The target is the bacterial endoribonuclease YbeY: MTDGVEIQVENRSSLEVQPETVISLAEKVLGQLGVDRGELGVTFVDDREMRKLNREKMGKDRPTDVLAFPIDTGAGRTGDGEVPLLLGDIVISPEVAEAQAESEGTTFKEEMCLLLIHGILHIAGSDHEKDSGEMDQLQNRLFNQLCF

The starting binder is a 93-residue minibinder: MKAFKAVLRLFKRYKRFLRKSFDVRMRLRAYRNGEKFRFEFYIKDSKGNESELILYFDGNPSVSVTSESDLYRFLLRRKAKRLERFIKKLESQ

The site on YbeY combines exposed hydrophobic side chains with many acidic ones. The binder's first helix lies along the target loop that carries I71, D72, D80 and V83. Its second helix covers a patch around target L53, F69 and V91 and points basic side chains at E6, E10, E39 and D89 on the strands. All structures and outcomes here are computed, so each statement about binding is a prediction from a modeled interface, with no measurement behind it.

The first design combines R13K and F74V, and it scores far below the starting binder. Originally, binder R13 forms a salt bridge with target D72 and a hydrogen bond to the P84 backbone, while binder F74 sits among target T43, L53, F69 and V91. The variant cannot be placed reliably on YbeY. Losing the aromatic ring is the more drastic change, but this pair cannot assign the blame.

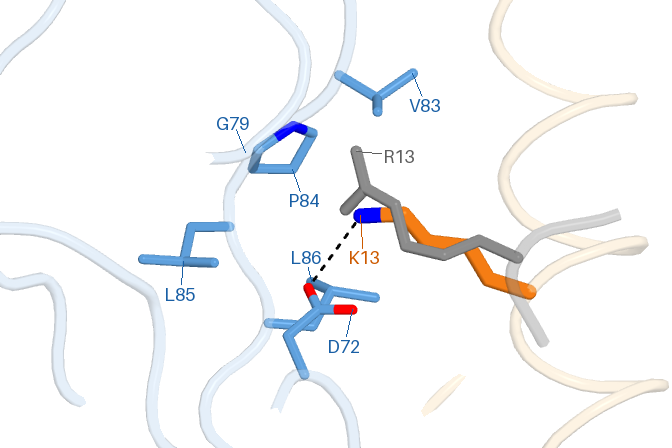
Binder R13K near target D72, V83, P84 and L86, with the old side chain in gray, the new one in orange and target residues in blue. Dashes in these pictures mark polar contacts in a single prediction; some don't hold up in repeat predictions, and the text doesn't count them.

A6L, in the first helix, is predicted to improve binding. Alanine only grazes target V83, whereas leucine rests against both V83 and E82. The longer side chain probably fills space between helix and loop, and this design becomes the current lead.

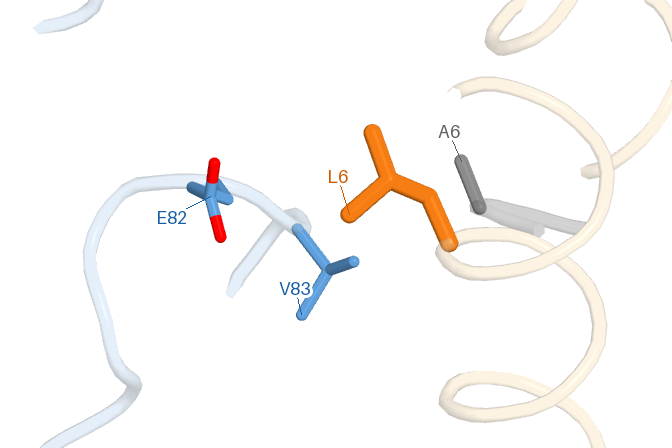
Binder A6L beside target E82 and V83.

Adding K5R and R13K is predicted to stabilize the complex further, and both are carried forward. Binder K5 had no consistent partner, but arginine reaches target E82 to form a salt bridge. Binder K13 keeps the D72 bridge and the P84 backbone hydrogen bond, and also lies against target D72 and L86. Either substitution could supply the gain. Since lysine is acceptable here, F74V becomes the likelier cause of the first design's decline.

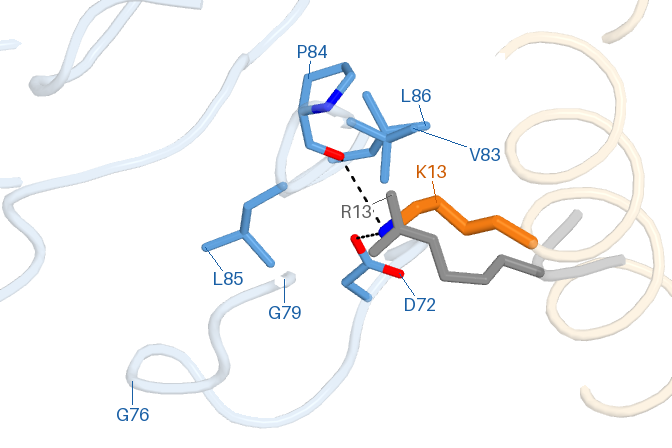
Binder R13K with target D72, V83, P84 and L86.

D70F, at the start of the second helix, scores below the current lead. On paper it is attractive: it removes a negative charge near target E56, keeps the backbone hydrogen bond to that residue, and extends contact from K52 to E49 and L53. Salt bridges even appear elsewhere. However, binder F74 loses contact with target F69, so the new ring may disturb more valuable packing nearby. The aspartate stays.

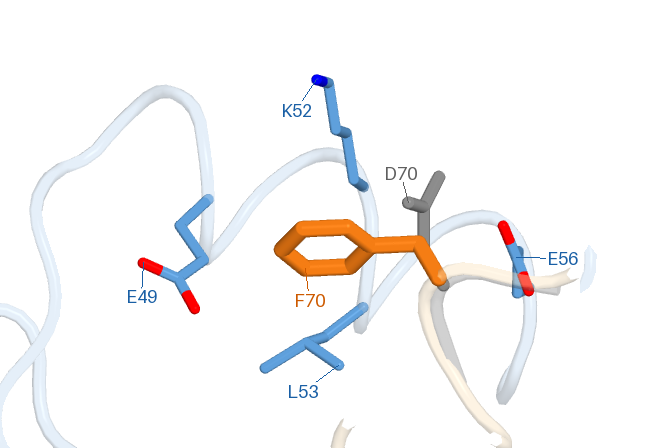
Binder D70F with target E49, K52, L53 and E56.

The combination of L10W, R78H and R82H is predicted to impair binding severely. In the current lead, binder L10 meets target V83 and P84, R78 pairs with target D89, and R82 pairs with both E39 and D89. No dependable arrangement emerges for the variant. Histidine is shorter than arginine and mostly neutral, and tryptophan could crowd the loop, but these effects cannot be separated.

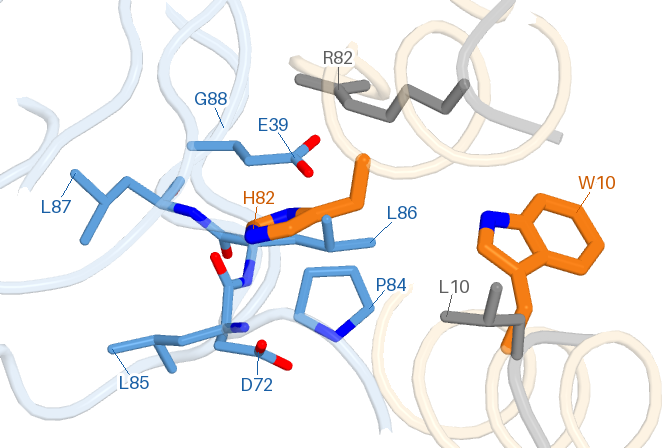
Binder R82H and L10W, laid onto the earlier design's pose, near target E39, D72, P84, L86 and G88.

R9K alone leaves predicted binding essentially unchanged. Lysine reproduces the arginine's salt bridges to target D80 and E82 and its contact with V83, suggesting that either long, positively charged side chain will serve. The current lead is retained.

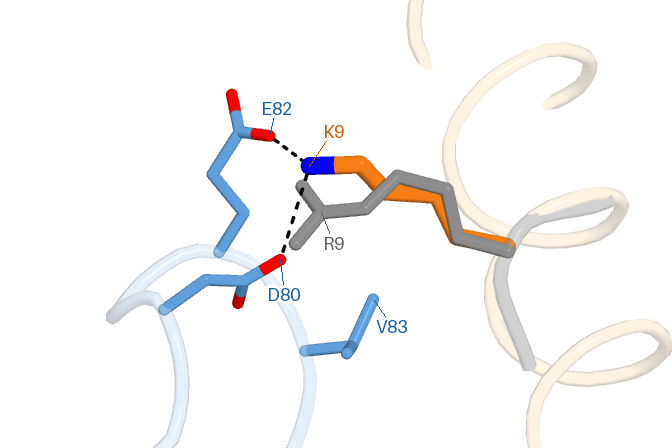
Binder R9K with target D80, E82 and V83.

With F17L, the model predicts a strongly destabilized complex. The phenylalanine in the first helix spans target P70 and I71, while leucine reaches only I71. Binder K13 also loses target L86, and binder F22 loses target F69. Hydrophobicity alone seems insufficient, and the broad ring may help seat this whole part of the binder. F17 stays.

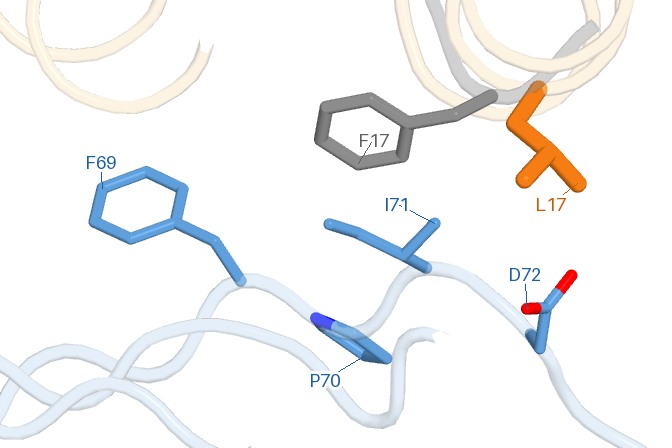
Binder F17L beside target F69, P70, I71 and D72.

A design carrying R9Y, L10Y and L71Y falls far below the current lead. Tyrosine cannot replace the charge that binder R9 offers target D80 and E82. It also adds bulk where binder L10 meets target V83 and P84, and where binder L71 meets target E56 and F69. Any of these could matter, and the modeled placement is too uncertain to tell which.

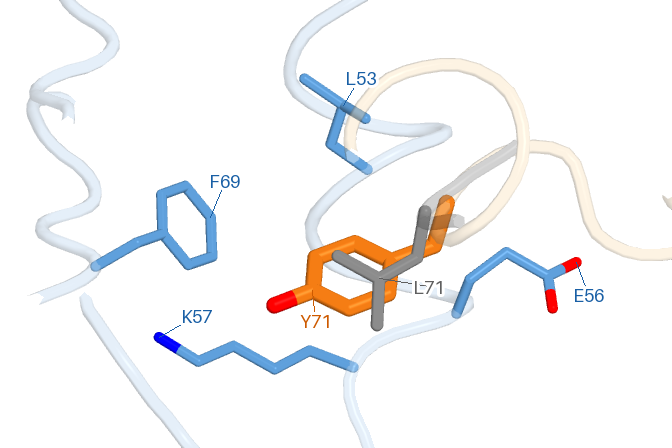
Binder L71Y with target L53, E56, K57 and F69.

Pairing F17V with R82W is predicted to impair binding greatly, and yields no trustworthy bound structure. Valine removes the ring that covered target P70 and I71, and tryptophan removes the charge that paired with target E39 and D89. Given the result with leucine, F17V might be enough, so this says little about R82W itself.

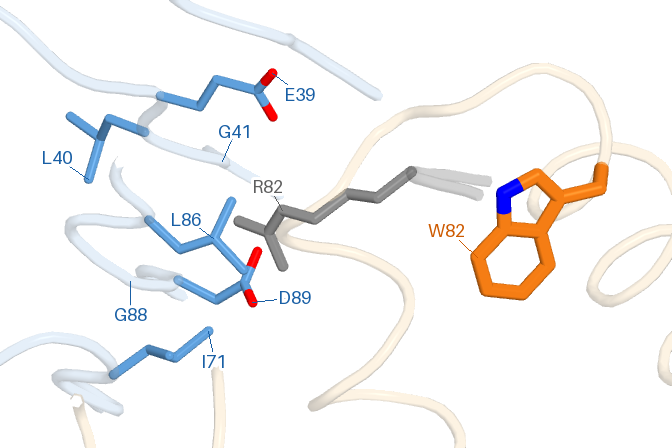
Binder R82W, laid onto the earlier design's pose, near target E39, L86, G88 and D89.

The single substitution F74I scores far below the current lead. With the phenylalanine gone from the patch of target T43, L53, F69 and V91, the model no longer finds a convincing position for the binder. Isoleucine, like the valine tried earlier, is smaller and branches close to the backbone. Probably neither can cover this surface as the ring does, and both are less favorable in a helix.

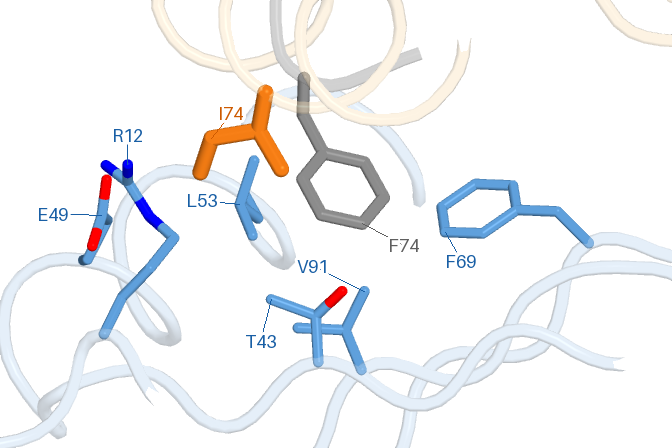
Binder F74I with target T43, L53, F69 and V91.

Together, R9K, R82Y and F86I are predicted to destabilize the complex. Binder Y82 touches target E39 and L86 but lacks the arginine's salt bridges and its hydrogen bond to the G88 backbone. Binder I86 gives up the phenylalanine's contacts with target V83 and P84. Despite some gains elsewhere, the first helix also loses contacts with target D80, E82 and P84. Because R9K was neutral alone, suspicion falls on the other two substitutions.

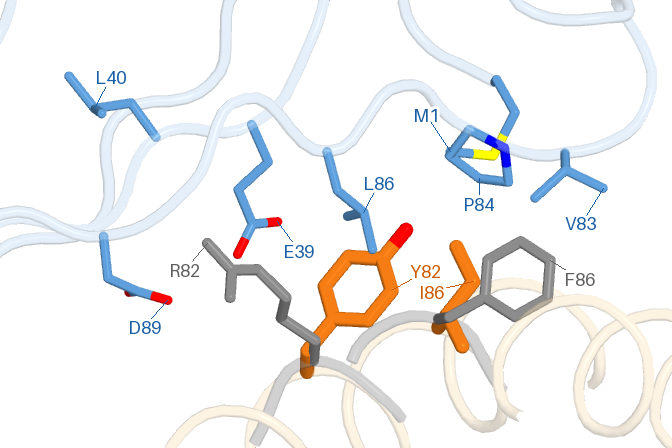
Binder R82Y and F86I near target E39, V83, P84, L86 and D89.

The set R9H, R85E and F86V brings a large predicted loss of binding. Binder H9 keeps contact with target V83 but forms no bridge to D80 or E82. Binder E85 hydrogen-bonds to target Q8, yet puts a negative charge beside E6, and binder V86 only brushes target P84. Binder R5 and L6 also let go of target E82. Poorer charge matching and a looser hold on the loop plausibly both contribute.

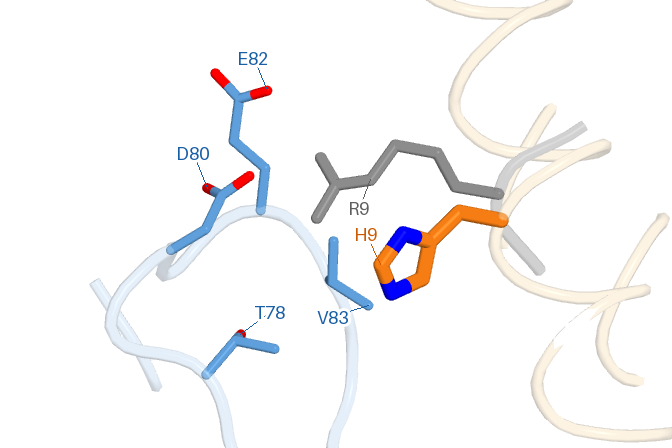
Binder R9H beside target T78, D80, E82 and V83.

A design with R9K, K20R and K79Q scores above the current lead and replaces it. Binder K20 had no persistent contact in the preceding lead, whereas R20 hydrogen-bonds to the backbone of target P70 and I71. K9 preserves the existing bridges, and Q79 makes only glancing contact with target L86. Elsewhere, binder Y14 meets target I71 and binder R85 pairs with target E39, while binder R82 loses its bond to G88. The new backbone bonds make K20R an appealing explanation, but it is never tested alone.

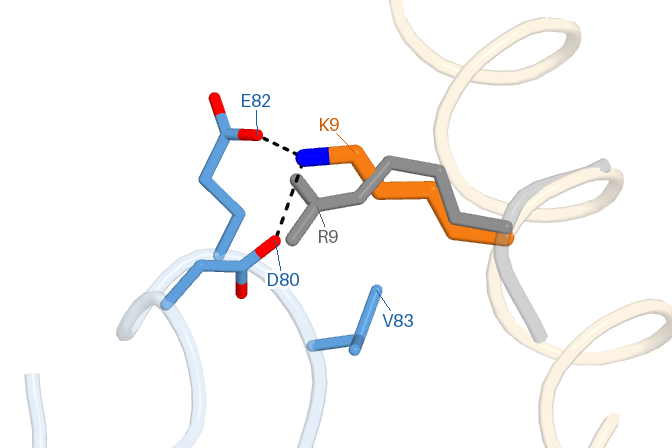
Binder R9K near target D80, E82 and V83.

On this background, L71I scores about level with the current lead. Isoleucine keeps the leucine's contacts with target E56 and F69 and adds L53 and K57. The contacts do not explain why the wider footprint brings no benefit, and leucine is retained.

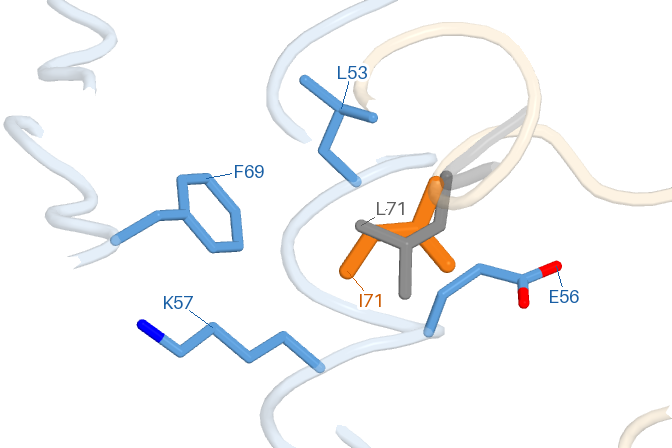
Binder L71I with target L53, E56, K57 and F69.

Combining S21E, L71I and K89R makes no appreciable difference to predicted binding. Binder E21 scarcely reaches target P70, binder I71 again adds target K57, and R89 forms the same bridge to target E6 that lysine did. Binder R20 gains contact with target T73, but the main interactions are much as before, and these substitutions are not kept.

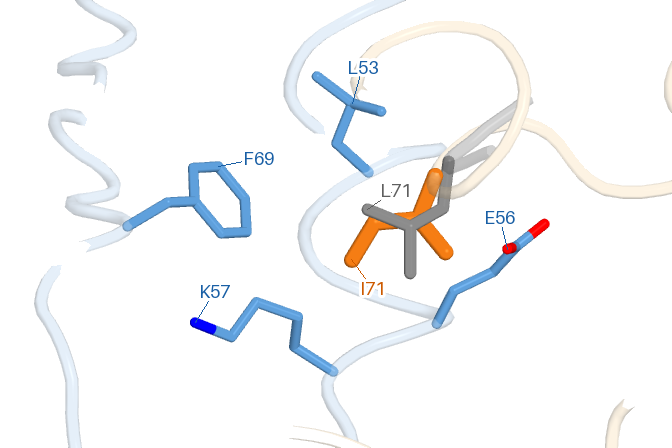
Binder L71I beside target L53, E56, K57 and F69.

The best design overall carries K5R, A6L, R9K, R13K, K20R and K79Q, and scores far above the starting binder: MKAFRLVLKLFKKYKRFLRRSFDVRMRLRAYRNGEKFRFEFYIKDSKGNESELILYFDGNPSVSVTSESDLYRFLLRRQAKRLERFIKKLESQ

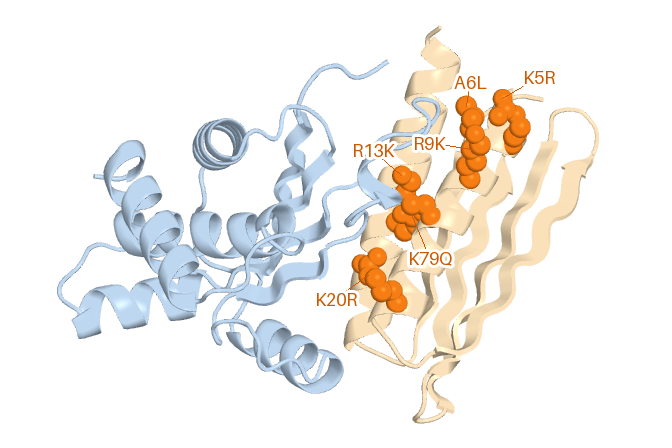
The final complex, with the target in pale blue, the binder in pale orange and side chains that differ from the start as orange spheres.

The predictions favor a binder with phenylalanine at two positions: F17 against target F69, P70 and I71, and F74 against target T43, L53, F69 and V91. Their importance is the best supported, since a single aliphatic replacement at either is very costly. Around target V83, leucine is preferred to alanine at binder position 6. Binder L10 and F86 complete that hydrophobic contact, although they are changed only alongside other residues. Binder position 71 accepts leucine or isoleucine.

Around these contacts, the models favor long, basic side chains. Binder positions 5, 9 and 13 face the acidic loop containing target D72, D80 and E82, with lysine and arginine equivalent at 9, and binder R20 reaches the target backbone. Binder positions 78, 81, 82, 85 and 89 face the acidic strands. The predictions argue against shrinking either key phenylalanine or adding one at binder position 70. Less directly, they also argue against bulky aromatics at position 10 and against neutral or acidic replacements for the salt-bridging residues.